The surface this binder covers belongs to an anti-sigma factor antagonist, a protein that frees sigma factors by binding the anti-sigma factors that restrain them. It is mostly helical and mixed in character: small and greasy side chains form shallow patches, and acidic and basic residues stand around them. Every structure and outcome described here comes from a model's prediction, not from an experiment.

Target sequence: MTFTVTHARLDGGRARLRLAGELDLSTAPELTAAIDRLAAEGHRELLLDLTELTFCDSTGIAAFVRGDNLTAAAGGWLRITGATGRVARVLEMTGLADVLCYEADRADPATPAAS

The binder is a 69-residue miniprotein that lays two helices on this surface.

Starting binder sequence: MSSRERRIRRERLLRRIEHMGKKLFEFIIEIKESKDDDDGDDDEDEIIDLIRILLDALPLVFEEFLAAA

In the starting model, helix 1 of the binder runs past the target's Asn69, Ala72 and Ala73 toward Met93 and Gly95, with binder Arg12 in a salt bridge with target Asp68. Helix 2 sets leucines, isoleucine, alanine and valine against the target's Ser58, Ile61, Ala62 and Val90, while binder Glu46 and Glu64 pair with target Arg89 and Arg66. Each trial below makes one substitution in the parent, the best design so far.

## Trial 1: glutamate 64 to glutamine

Now, when it comes to glutamate 64 to glutamine, predicted binding to the target gets better. Residue 64 lies late in binder helix 2. The glutamate forms a salt bridge with target Arg66; the glutamine still packs against Arg66, and its side chain hydrogen-bonds to the backbone of target Ala62. An uncharged polar group probably suits this spot because it can hydrogen-bond without needing a charged partner. Glutamine 64 is carried forward.

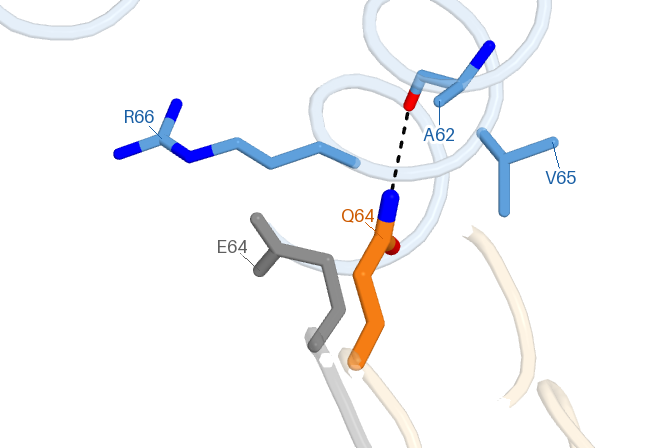
Close-up of glutamate 64 (gray) to glutamine (orange), with target residues Ala62, Val65 and Arg66 in blue. Here and below, any dashes link polar atoms that lie close in one sampled model; only those that persist from model to model count as bonds in the text.

## Trial 2: arginine 9 to methionine

Binding to the target is what is examined for the arginine 9 to methionine variant, and the predicted result is a gain over the parent. Residue 9 sits near the start of helix 1. In the parent, the arginine packs against target Asn69 and Ala73, and the methionine touches the same two residues. The contact list therefore does not explain the gain, though a flexible, uncharged side chain may be the better match for small Ala73. Methionine 9 joins the parent.

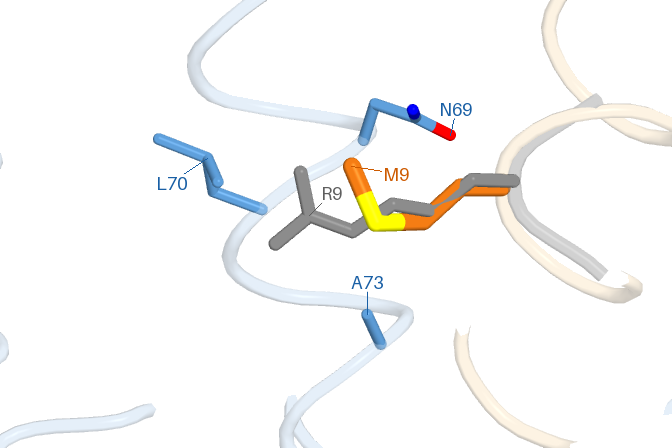
Close-up of arginine 9 (gray) to methionine (orange), with target residues Asn69, Leu70 and Ala73 in blue.

## Trial 3: glutamate 46 to glutamine

Glutamate 46 to glutamine in the binder is expected to lower affinity for the target by a large margin. Glutamate 46, in helix 2, forms a salt bridge with target Arg89. With glutamine, the model no longer settles on a reliable placement of the binder, so no new contacts can be read. Glutamine is similar in size but has no charge, and the lost attraction to Arg89 is the likely cause. The parent keeps glutamate 46.

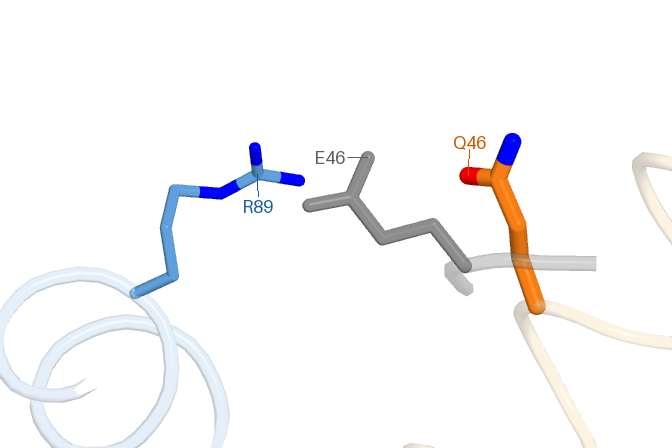
Close-up of glutamate 46 (gray) to glutamine (orange), laid onto the earlier design's pose, with target residue Arg89 in blue.

## Trial 4: glutamine 64 to methionine

Now, when it comes to glutamine 64 to methionine, predicted binding to the target gets much worse. In the parent, the glutamine side chain hydrogen-bonds to the backbone of target Ala62 and Arg66. Methionine packs on target Val65 and Leu96 instead, and the whole binder shifts: Met9 leaves Asn69 and Ala73, and Arg12 loses its salt bridge with Asp68. A nonpolar side chain cannot replace glutamine's hydrogen bonds, which probably matters here. Glutamine 64 stays.

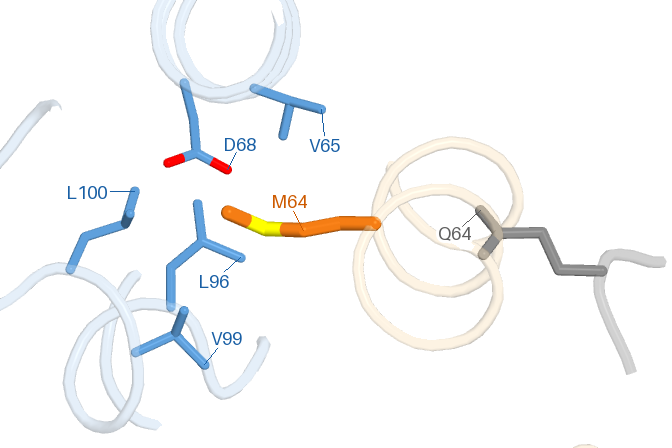
Close-up of glutamine 64 (gray) to methionine (orange), the old binder laid onto the new pose, with target residues Val65, Asp68, Leu96, Val99 and Leu100 in blue.

## Trial 5: arginine 12 to glutamine

Binding to the target is what is examined for the arginine 12 to glutamine variant, and the predicted result is a large loss relative to the parent. Arginine 12, in helix 1, packs on target Ala72 and forms a salt bridge with target Asp68. The glutamine variant has no dependable modelled pose. Glutamine is polar but neutral, so it cannot offer Asp68 an opposite charge, a plausible reason for the drop. Arginine 12 is retained.

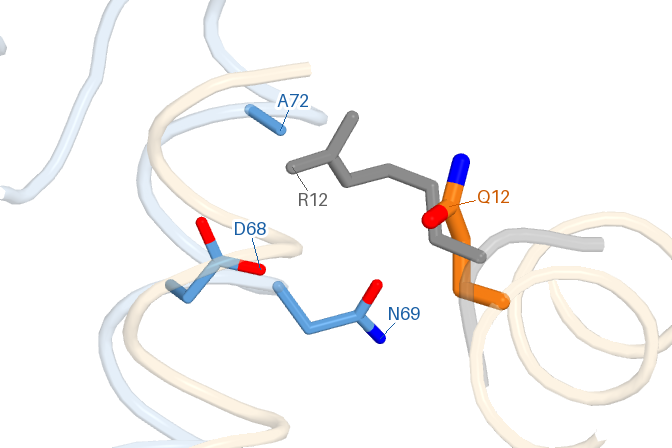
Close-up of arginine 12 (gray) to glutamine (orange), laid onto the earlier design's pose, with target residues Asp68, Asn69 and Ala72 in blue.

## Trial 6: lysine 23 to tyrosine

Lysine 23 to tyrosine in the binder is expected to lower affinity for the target sharply. Toward the end of helix 1, the lysine packs on target Met93 and Gly95, hydrogen-bonds to the backbone of Glu92 and forms a salt bridge with Asp98. Tyrosine keeps a hydrogen bond to Glu92 and packs on Glu92 and Met93, but the pose shifts, and the Met9 contacts and the Arg12 salt bridge disappear. Tyrosine's lack of positive charge, with Asp98 nearby, probably contributes. Lysine 23 remains.

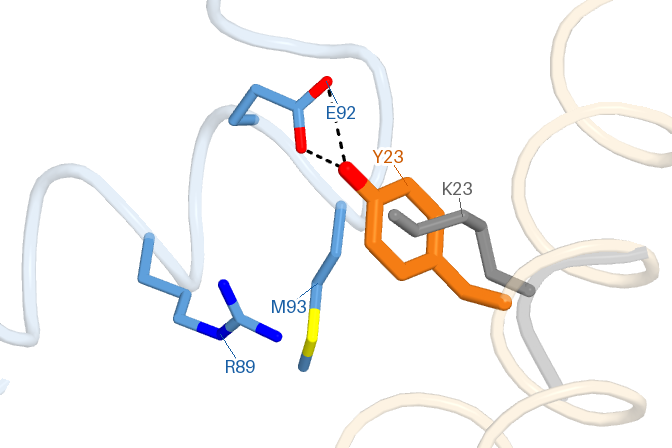
Close-up of lysine 23 (gray) to tyrosine (orange), the old binder laid onto the new pose, with target residues Arg89, Glu92 and Met93 in blue.

## Trial 7: arginine 12 to asparagine

Now, when it comes to arginine 12 to asparagine, predicted binding to the target gets much worse. The parent's arginine holds target Asp68 and Ala72; the asparagine holds nothing on the target steadily. Farther along helix 1, His19 loses its packing on Asp98, and Lys23 its hydrogen bond to the backbone of Glu92. Asparagine is both shorter than arginine and neutral, which fits the loss. Arginine 12 stays in the parent.

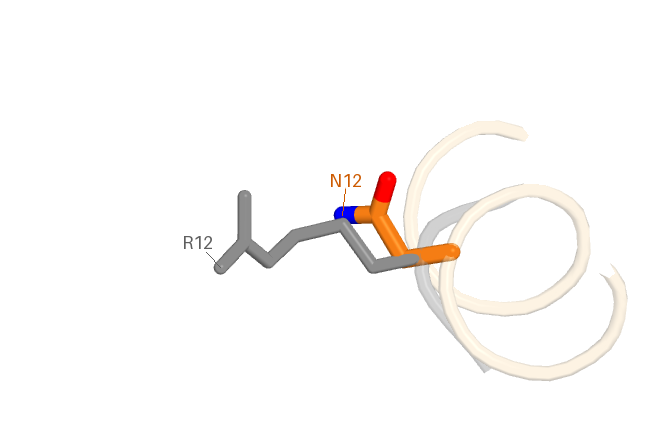
Close-up of arginine 12 (gray) to asparagine (orange), the old binder laid onto the new pose, with no target residue near enough to be drawn.

## Trial 8: phenylalanine 27 to tryptophan

Binding to the target is what is examined for the phenylalanine 27 to tryptophan variant, and the predicted result is a large loss relative to the parent. Phenylalanine 27, near the end of helix 1, packs on target Met93. With tryptophan, no trustworthy pose emerges. Both side chains are aromatic, so the larger size of tryptophan is the likelier problem. Phenylalanine 27 is kept.

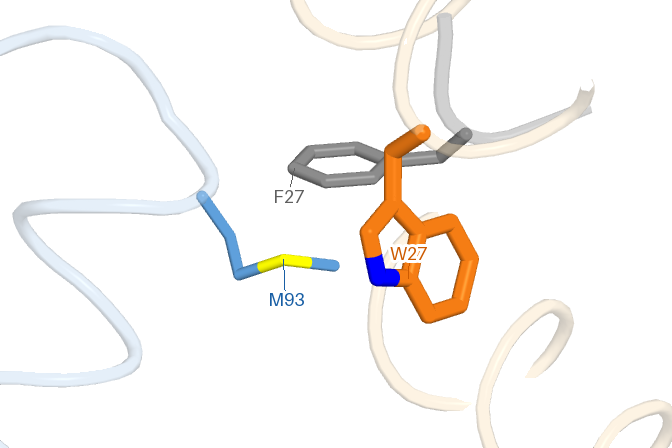
Close-up of phenylalanine 27 (gray) to tryptophan (orange), laid onto the earlier design's pose, with target residue Met93 in blue.

## Trial 9: arginine 12 to alanine

Arginine 12 to alanine in the binder is expected to lower affinity for the target by a wide margin. The small alanine makes no lasting contact, so the salt bridge with target Asp68 and the packing on Ala72 both go. The pose shifts, and Met9 and Leu13 move off target Asn69. New contacts, including one between Gln64 and Asp68, do not compensate. As with the two neutral polar replacements, the missing positive charge is the simplest explanation. Arginine 12 is retained.

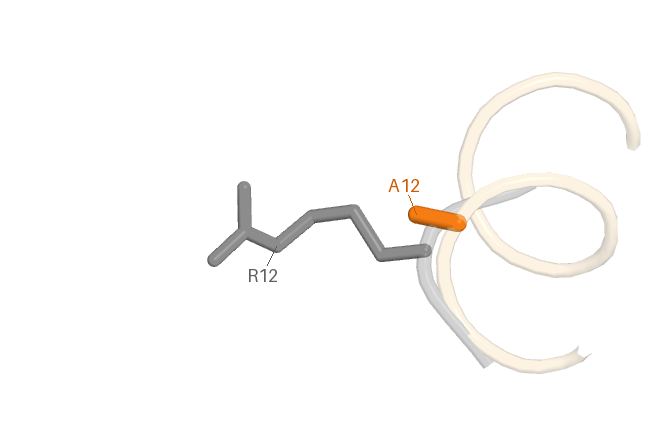
Close-up of arginine 12 (gray) to alanine (orange), the old binder laid onto the new pose, with no target residue near enough to be drawn.

## Trial 10: aspartate 56 to leucine

Now, when it comes to aspartate 56 to leucine, predicted binding to the target gets much worse. In helix 2, the aspartate makes only slight contact with target Ser58, whereas leucine packs on target Ile61 and Ala62. Yet across the interface Lys23 loses its links to Glu92 and Asp98, and His19 its packing on Asp98. The added greasy contact apparently does not repay those losses; why a change here disturbs helix 1 is not evident from the contacts. Aspartate 56 stays.

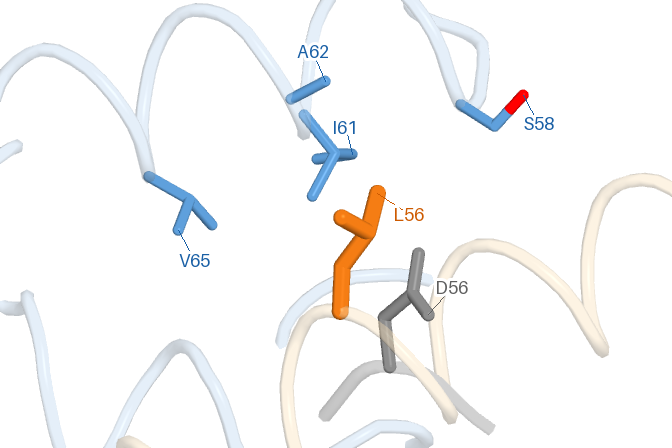
Close-up of aspartate 56 (gray) to leucine (orange), the old binder laid onto the new pose, with target residues Ser58, Ile61, Ala62 and Val65 in blue.

## Trial 11: arginine 15 to phenylalanine

Binding to the target is what is examined for the arginine 15 to phenylalanine variant, and the predicted result is a loss relative to the parent. Arginine 15, in helix 1, has no steady target contact, and phenylalanine only grazes target Val99. Meanwhile, Lys23 loses its hydrogen bond to the backbone of Glu92. A large nonpolar ring with so little to pack against probably earns nothing. The parent is unchanged.

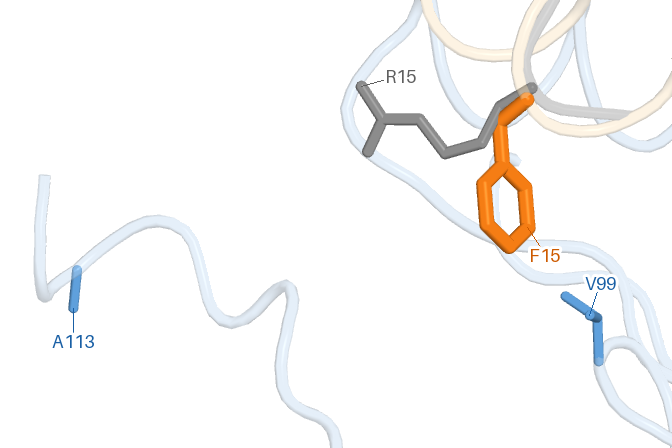
Close-up of arginine 15 (gray) to phenylalanine (orange), with target residues Val99 and Ala113 in blue.

## Trial 12: leucine 60 to isoleucine

Leucine 60 to isoleucine in the binder is expected to lower affinity for the target greatly. Leucine 60, in helix 2, packs on target Ser58, Thr59 and Ala62; isoleucine loses Thr59. The pose shifts, with Met9 leaving Asn69 and Ala73 and Arg12 leaving Ala72. The two side chains match in size and polarity, so the difference in their branching may be what matters. Leucine 60 remains.

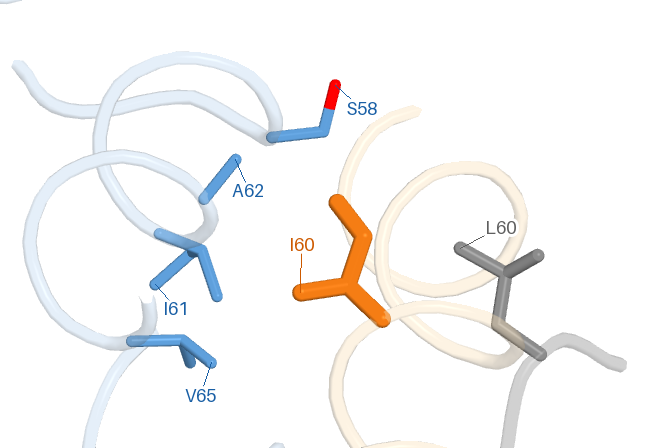
Close-up of leucine 60 (gray) to isoleucine (orange), the old binder laid onto the new pose, with target residues Ser58, Ile61, Ala62 and Val65 in blue.

## Trial 13: leucine 50 to methionine

Now, when it comes to leucine 50 to methionine, predicted binding to the target gets much worse. Leucine 50, in helix 2, packs on target Arg89, Val90 and Met93, and methionine keeps only the last two. In the shifted pose, Glu30 gains a salt bridge with Arg89, but Met9 loses its contacts and Arg12 its salt bridge with Asp68. Both side chains are nonpolar, so shape is a more likely cause than polarity. Leucine 50 is kept.

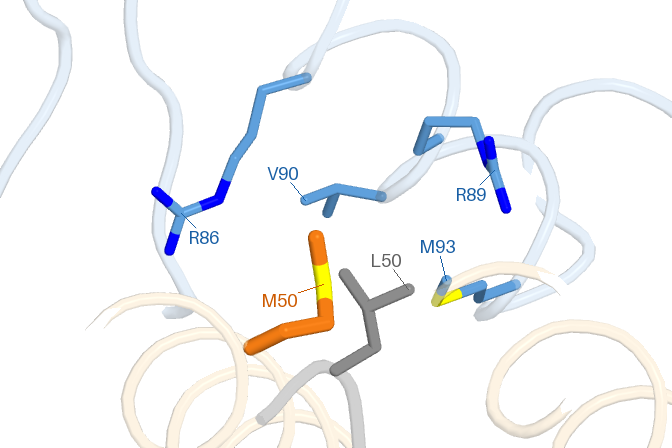
Close-up of leucine 50 (gray) to methionine (orange), with target residues Arg86, Arg89, Val90 and Met93 in blue.

## Trial 14: aspartate 49 to tyrosine

Binding to the target is what is examined for the aspartate 49 to tyrosine variant, and the predicted result is a large loss relative to the parent. Aspartate 49, in helix 2, forms a salt bridge with target Arg86. The tyrosine variant gives no pose that can be relied on. Tyrosine is far bulkier and carries no negative charge; this trial alone cannot separate the two effects. Aspartate 49 stays.

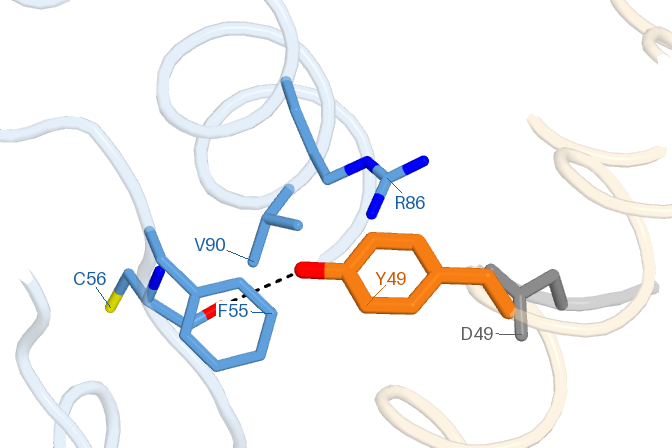
Close-up of aspartate 49 (gray) to tyrosine (orange), with target residues Phe55, Cys56, Arg86 and Val90 in blue.

## Trial 15: aspartate 49 to serine

Aspartate 49 to serine in the binder is expected to leave affinity for the target about the same. Serine exchanges the salt bridge with target Arg86 for a hydrogen bond to that same residue. A small polar side chain seems to be enough here, which suggests that tyrosine's bulk was a larger problem than its missing charge. With no gain to carry forward, the parent keeps aspartate 49.

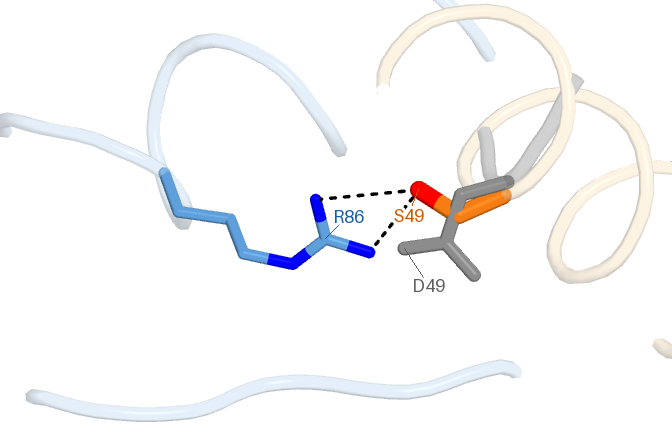
Close-up of aspartate 49 (gray) to serine (orange), with target residue Arg86 in blue.

## Trial 16: phenylalanine 27 to glycine

Now, when it comes to phenylalanine 27 to glycine, predicted binding to the target gets much better. The phenylalanine packs on target Met93, while glycine, with no side chain beyond a hydrogen, scarcely reaches it. The contacts do not explain so large a gain, especially as glycine usually loosens a helix. Taken with the poor result for tryptophan, it hints that less bulk is favored here. Glycine 27 is carried forward.

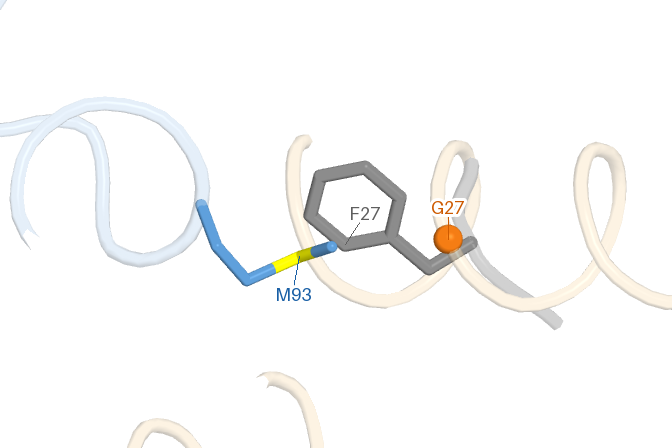
Close-up of phenylalanine 27 (gray) to glycine (orange), with target residue Met93 in blue.

## The final design

The best design overall carries arginine 9 to methionine, phenylalanine 27 to glycine and glutamate 64 to glutamine. It is predicted to bind far better than the starting design, with a confidently modelled interface.

Final binder sequence: MSSRERRIMRERLLRRIEHMGKKLFEGIIEIKESKDDDDGDDDEDEIIDLIRILLDALPLVFEQFLAAA

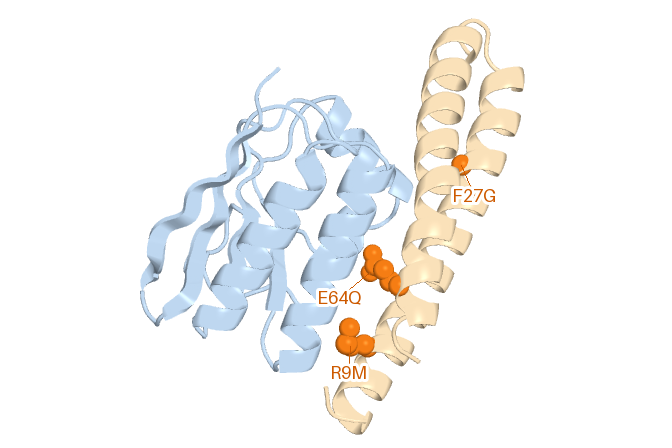
The whole final complex, with the target in pale blue, the binder in pale orange and the side chains that differ from the start as orange spheres.

## What this target wants from a binder

The predictions favor charge where the target offers an opposite one. Position 12 needs arginine facing Asp68: glutamine, asparagine and alanine all fail there. Position 46 favors glutamate facing Arg89, and position 23 favors lysine near Glu92 and Asp98, though each rests on a single substitution. Position 49, facing Arg86, is more forgiving: serine matches aspartate, but tyrosine does not.

Between these charges, helix 2 needs closely fitted nonpolar side chains. Leucine is favored at 50 and 60, and even methionine or isoleucine, respectively, is a poor substitute. Position 64 favors glutamine, which reaches the target's backbone, over both glutamate and methionine. At position 9, methionine is preferred to arginine beside Asn69 and Ala73.

What to avoid is bulk or grease added without regard to its surroundings. Tryptophan at 27, tyrosine at 49, phenylalanine at 15 and leucine at 56 are all predicted to hurt, the last despite gaining contacts. Glycine at 27 is strongly favored, for reasons the contacts leave open.